A cysteine that accepts methyl groups from damaged DNA is the most distinctive residue of this site on the constitutive methylated-DNA--protein-cysteine methyltransferase from Eubacteriales. The binder is a nanobody, numbered sequentially along its chain. All structures and binding effects here are computed, not measured.

Target: MSNITFDMPIDRTVTVITDGRNITNIVFDMNIPDCPDPICEKAKEQFLAYFDGRLKKFSLPYDISGIGTPFFRSILTAVQKIPYGERVTYMQAAEMAGSKAVRACGSALKRNPLPILIPCHRIVPASGGIGCYMGTQGIDIKKFLLETEEKYK

Starting nanobody: QVQLVESGGGLVQAGGSLRLSCAASGFTVGDGPNAWYRQAPGKQRELVAAILLGDITLYADFVKGRFTISRGNAKNTVYLQMNSLSVEDTAVYYCATVRNFLDLDIVHYWGQGTQVTVSS

At the outset, the binder's CDR1 and CDR2 loops gather around target N25, V27 and M30, while CDR3 reaches target F28, Y90 and I141. Each mutant is made from the best design so far, called the reference, and compared with it. Residues belong to the binder unless marked as the target's.

## Mutant 1: D31I, L52N, D103E

The variant carrying D31I, L52N and D103E is predicted to bind far less strongly than the reference. In CDR2, L52 originally rests against target I17, N25 and M30, whereas both aspartates only graze the surface. A polar asparagine may suit that largely hydrophobic patch poorly, but the mutant has no reliable pose to confirm this.

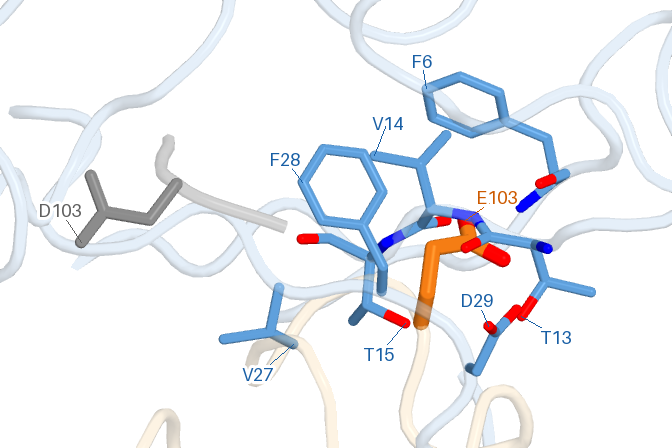
D103E is overlaid on the earlier pose near target T13, F28 and D29, with the old side chain gray, the new one orange and target residues blue. Each close-up shows one of several predicted models, with close polar atoms joined by dashes; the description keeps to bonds found in a majority of the models.

## Mutant 2: I56H, F101W, D103T

With I56H, F101W and D103T, the complex is expected to form far less readily. In the reference, I56 touches target M1, F101 has no lasting partner and D103 brushes target Y90. The mutant cannot be placed with confidence, and these sparse contacts do not explain so large a loss.

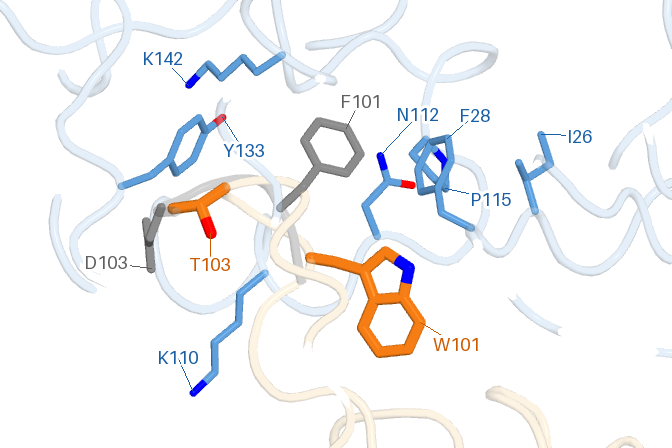
D103T and F101W are shown with target F28, K110, Y133 and K142.

## Mutant 3: D31S, P33V, L52I

The predicted affinity conferred by D31S, P33V and L52I falls far below that of the reference. P33 in CDR1 normally covers target V27 and shares target M30 with L52. Both replacements there remain hydrophobic, yet no dependable pose emerges. Shape or proline's rigidity may matter, although the peripheral D31S could also contribute.

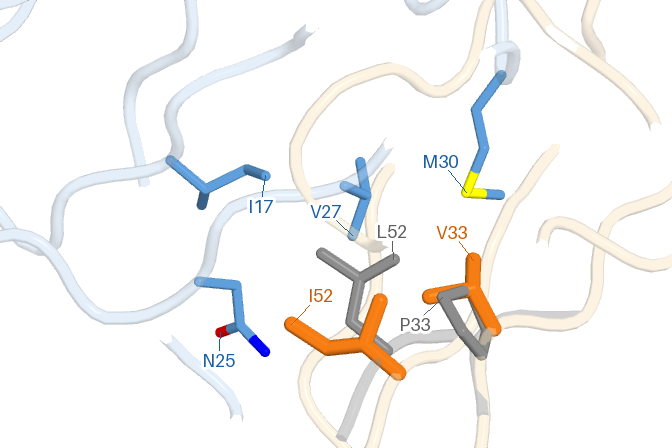
L52I and P33V are overlaid on the earlier pose beside target I17, N25, V27 and M30.

## Mutant 4: D31E, L58I, I106Q

Modelled binding is much weaker for the D31E, L58I and I106Q mutant. Beforehand, L58 meets target I32, and I106 in CDR3 lies against target F28 and I141 while its backbone hydrogen-bonds to target R12. Placing glutamine against those nonpolar side chains is a plausible cost, but the new arrangement is uncertain.

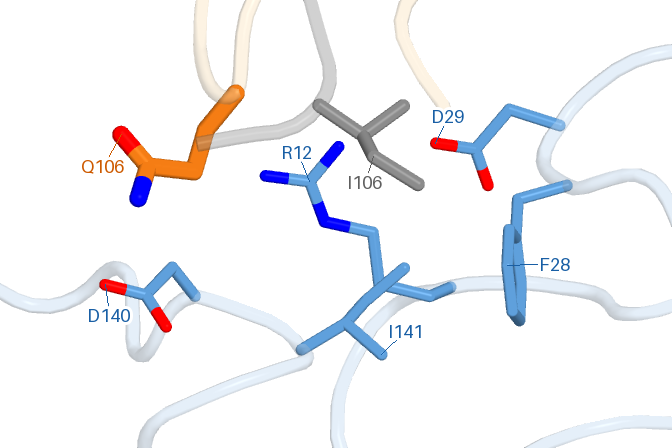
I106Q is superimposed on the earlier pose among target R12, F28 and I141.

## Mutant 5: D31E, D103K

If the binder takes on D31E and D103K, its complex is predicted to form much less readily. One substitution lengthens an acid near target K110 and R111, and the other reverses a charge near target Y90. Both original contacts are marginal and the mutant finds no convincing pose, so the cause remains open.

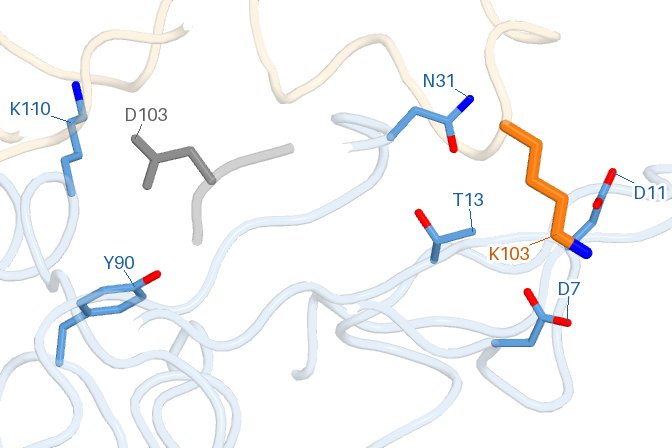
D103K is laid onto the earlier pose, with target D11, Y90 and K110 among the residues drawn.

## Mutant 6: N100I, V107I

The computed affinity with N100I and V107I far exceeds that of the reference. N100 in CDR3 only skims target L109, K110 and N112, whereas I100 settles against target F28. Elsewhere, D31 gains a salt bridge to target K110. Position 107 has no steady contact before or after, so hydrophobic packing on the aromatic ring is the likelier explanation, though neither substitution is tested alone. This mutant becomes the reference.

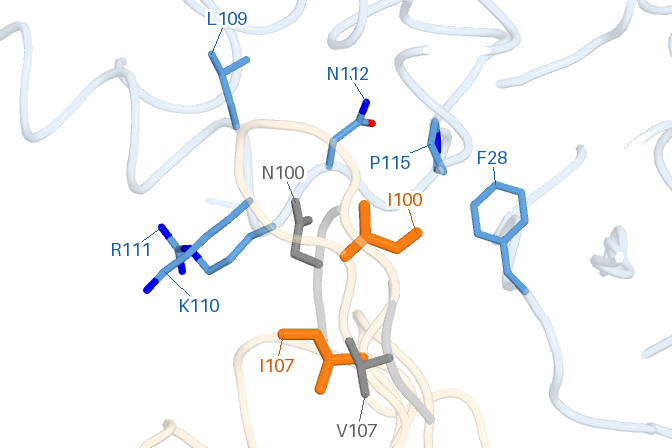
N100I and V107I are shown with target F28, L109, K110 and N112.

## Mutant 7: L102D, D103N

The L102D and D103N variant is predicted to bind about as strongly as the reference. L102 contacts target Y90, G106 and L109, with backbone hydrogen bonds to target Y90 and K142, but D102 merely grazes target T136. N103 picks up target I139, while the D31 salt bridge disappears. The contacts do not explain why these losses cost so little. Neither substitution is carried forward from this mutant.

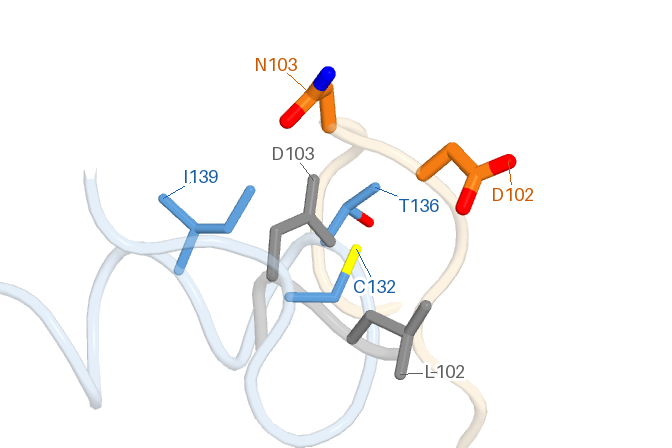
L102D and D103N appear near target C132, T136 and I139, with the old binder laid onto the new pose.

## Mutant 8: A35M, L104I, I106L

After A35M, L104I and I106L, the complex is expected to form far less readily. L104 lies against target H121 and K142, but I104 holds no steady contact. L106 retains target F28 and I141. M35 reaches target M30 as P33 and L52 lose it, suggesting that the longer side chain disturbs its neighbours. The D31 salt bridge also goes, and the reference stands.

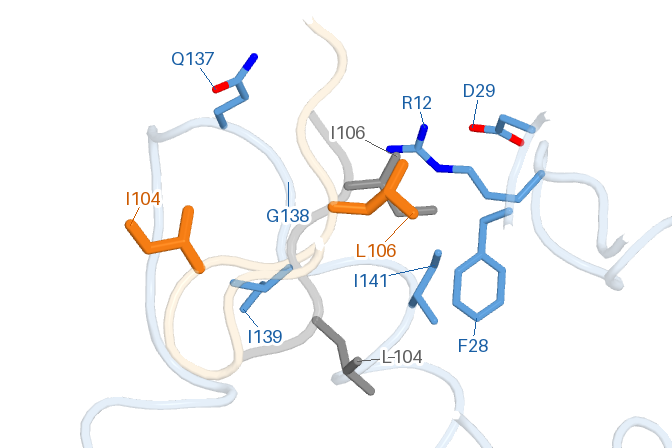
I106L and L104I are shown with target R12, F28, I139 and I141.

## Mutant 9: A50Y, L53N, I56W

Predicted affinity with A50Y, L53N and I56W trails the reference by a wide margin. L53 ordinarily leans on target R111 and P113 and makes a backbone hydrogen bond to target N25. A50 sits close to target M30, and I56 touches target M1. Two bulky rings may crowd CDR2 while asparagine removes nonpolar surface, but there is no trustworthy pose to check.

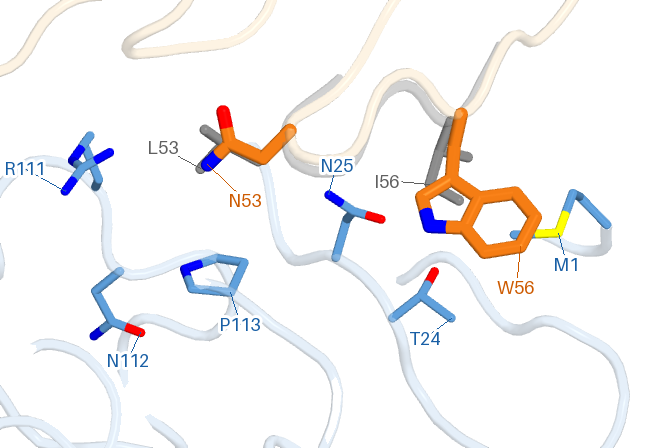
I56W and L53N are overlaid on the earlier pose near target M1, N25, R111 and P113.

## Mutant 10: A35L, L58I

The A35L and L58I mutant is computed to bind far more weakly than the reference. Its placement is unresolved. Previously, A35 just reaches target M30, and L58 spans target M1, I17 and I32. Extra bulk at 35 may be the problem, although L58I also appears in mutant 4 and cannot be cleared.

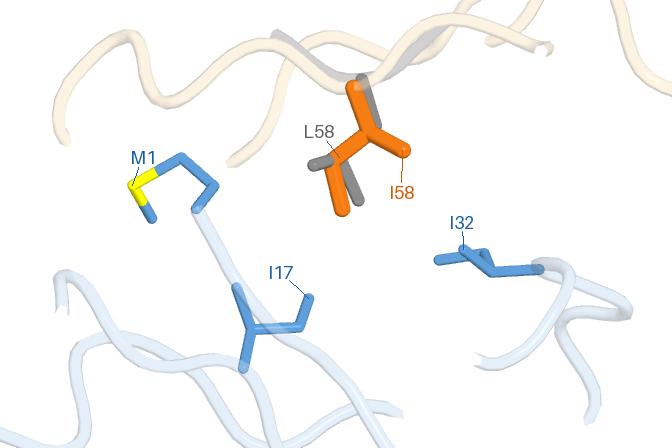
L58I is shown beside target M1, I17 and I32.

## Mutant 11: D31Y, P33F, D105N

With D31Y, P33F and D105N, complex formation is predicted to be far less favorable. Tyrosine cannot keep the D31 salt bridge to target K110, and phenylalanine needs more room than P33 against target V27 and M30. These costs may outweigh any relief from removing the D105 charge near target D140. Without a credible pose, their effects remain conjecture.

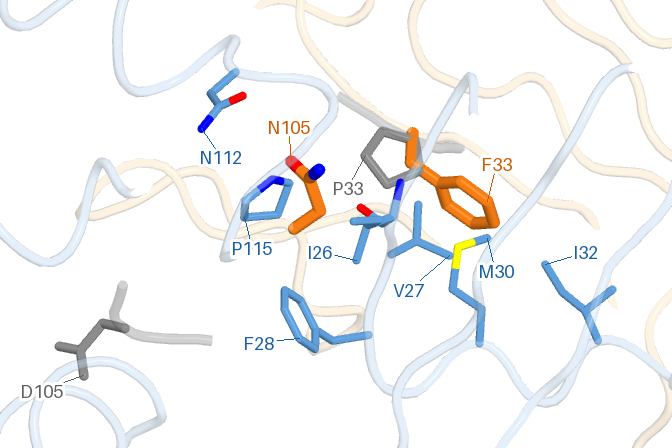
D105N and P33F are superimposed on the earlier pose with target V27, F28 and M30.

## Mutant 12: I56R, I100L, I106V

The modelled affinity conferred by I56R, I100L and I106V trails that of the reference. All three positions keep their partners. R56 adds a hydrogen bond to target T24, L100 adds target P115, and V106 gains a backbone hydrogen bond to target R12. P33 loses target V27, but the contacts offer no clear reason for the decline.

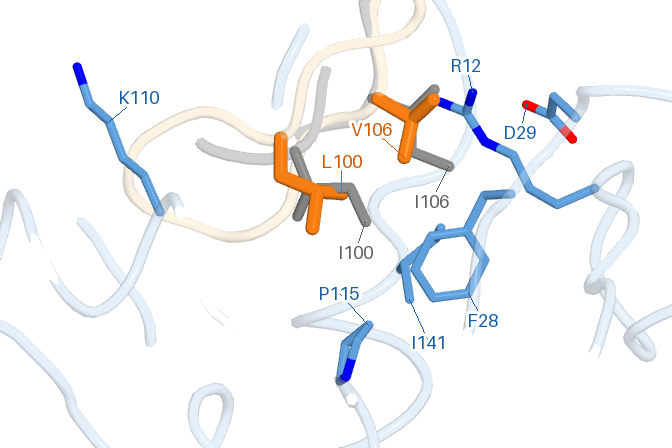
I106V and I100L are shown with target R12, F28, P115 and I141.

## Mutant 13: I56V, V98Q, I106V

The variant with I56V, V98Q and I106V is predicted to bind more strongly, and becomes the reference. V98 in CDR3 simply touches target D29, whereas Q98 hydrogen-bonds to the backbone of target F28 and lies along target M30. Glutamine's reach and amide group plausibly help, though its effect is not isolated.

V56 adds target N25, and V106 keeps target F28, releases target I141 and bonds through its backbone to target R12. D105 gains a salt bridge to target R12 as D31 loses its own, and H108 bonds to the backbone of target D29.

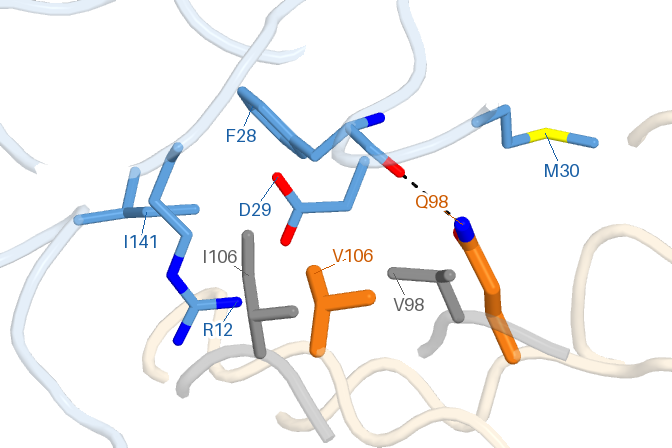
I106V and V98Q are shown with target R12, F28, D29 and M30.

## Mutant 14: A35M, Q98I

If the binder undergoes A35M and Q98I, its complex is expected to form far less readily. Isoleucine cannot supply glutamine's hydrogen bond to the target F28 backbone and only skims that stretch. M35 finds no stable partner, and P33 again loses target M30. Both the missing bond and the added bulk probably count against this mutant.

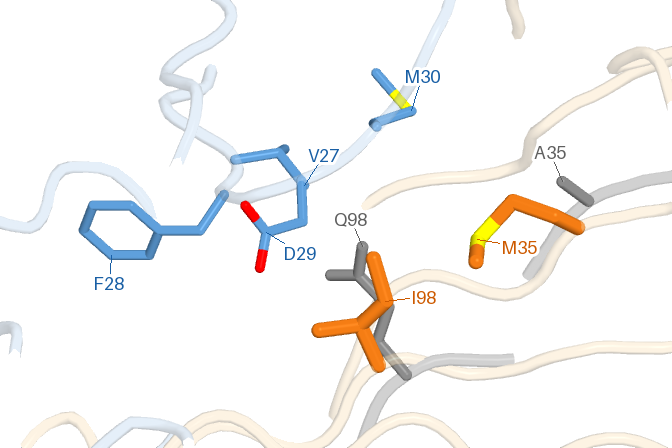
Q98I and A35M are shown along target V27, F28, D29 and M30.

## Mutant 15: L58V, L102D

The predicted affinity with L58V and L102D exceeds that of the reference, and both are carried forward. The shorter V58 keeps target I17 but gives up target M1 and I32. D102 retains target L109 and K110 and exchanges target G106 for Y90. An acid may suit the nearby lysine, but no salt bridge appears there. With the D105 salt bridge and H108 hydrogen bond also lost, the contacts explain the gain poorly.

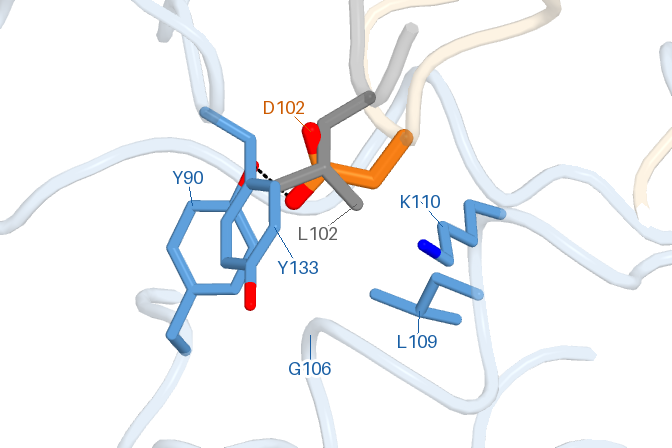
L102D is shown among target Y90, G106, L109 and K110.

## Mutant 16: P33H, D103N, L104V

The P33H, D103N and L104V mutant is computed to bind more strongly than the reference, and replaces it. H33 keeps target M30 and regains target V27. Where D103 touches target C132 and I139, N103 hydrogen-bonds to target Y90 and the backbone of target C120, the reactive cysteine. Unlike a carboxylate, its amide can donate hydrogen bonds, which may favor this arrangement.

V104 keeps target I141 and trades target C120 for F28, H121 and K142. F101 gains target Y133, while V106 loses its bond to target R12. No single substitution can take the credit.

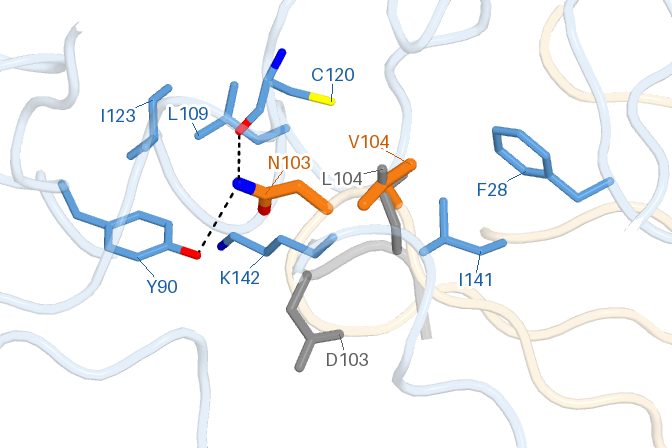
L104V and D103N are shown with target F28, Y90, C120 and I141.

## The resulting design

Mutant 16 is the best design overall, with a confidently modelled interface and far stronger predicted binding than the start. It carries P33H, I56V, L58V, V98Q, N100I, L102D, D103N, L104V, I106V and V107I.

Final nanobody: QVQLVESGGGLVQAGGSLRLSCAASGFTVGDGHNAWYRQAPGKQRELVAAILLGDVTVYADFVKGRFTISRGNAKNTVYLQMNSLSVEDTAVYYCATQRIFDNVDVIHYWGQGTQVTVSS

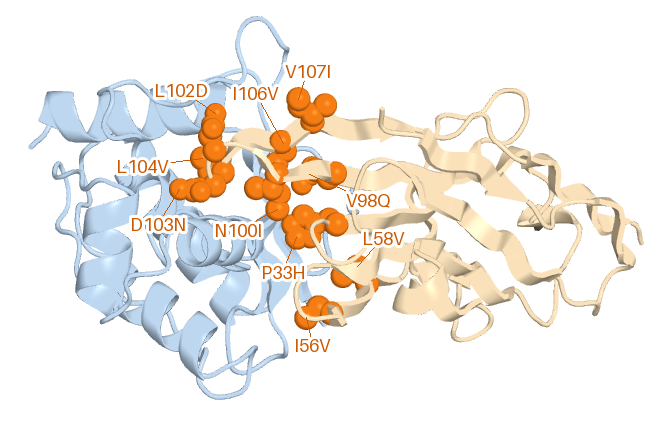
The whole final complex shows the target in pale blue and the binder in pale orange, with side chains that differ from the start as orange spheres.

## What the predictions favor

The predictions favor moderately sized side chains over the patch around target I17, V27 and M30. H33 and L52 share target M30, flanked by V56, V58 and framework L47. L53 combines packing on target R111 and P113 with a backbone bond to target N25.

In CDR3, they favor compact aliphatic residues against target F28, supplied by V104 and V106. I100 accompanies the largest gain, although its contact with that ring does not persist in the final model. Aromatic F101 and aliphatic I107 cover target Y133. Polar residues appear useful where they meet the target's backbone: Q98 at target F28, N103 at target C120, H108 at target D29, and D105 at target D140 through K142, despite the nearby like charge.

They disfavor every mutant that enlarges A35, as well as those with large aromatics at 33, 50 or 56, polar replacements at 52, 53 or 106, or isoleucine at 98 or 104. These warnings come from combined substitutions, so context matters: I106V, L102D and D103N each appear in a discarded mutant before joining one with better predicted binding.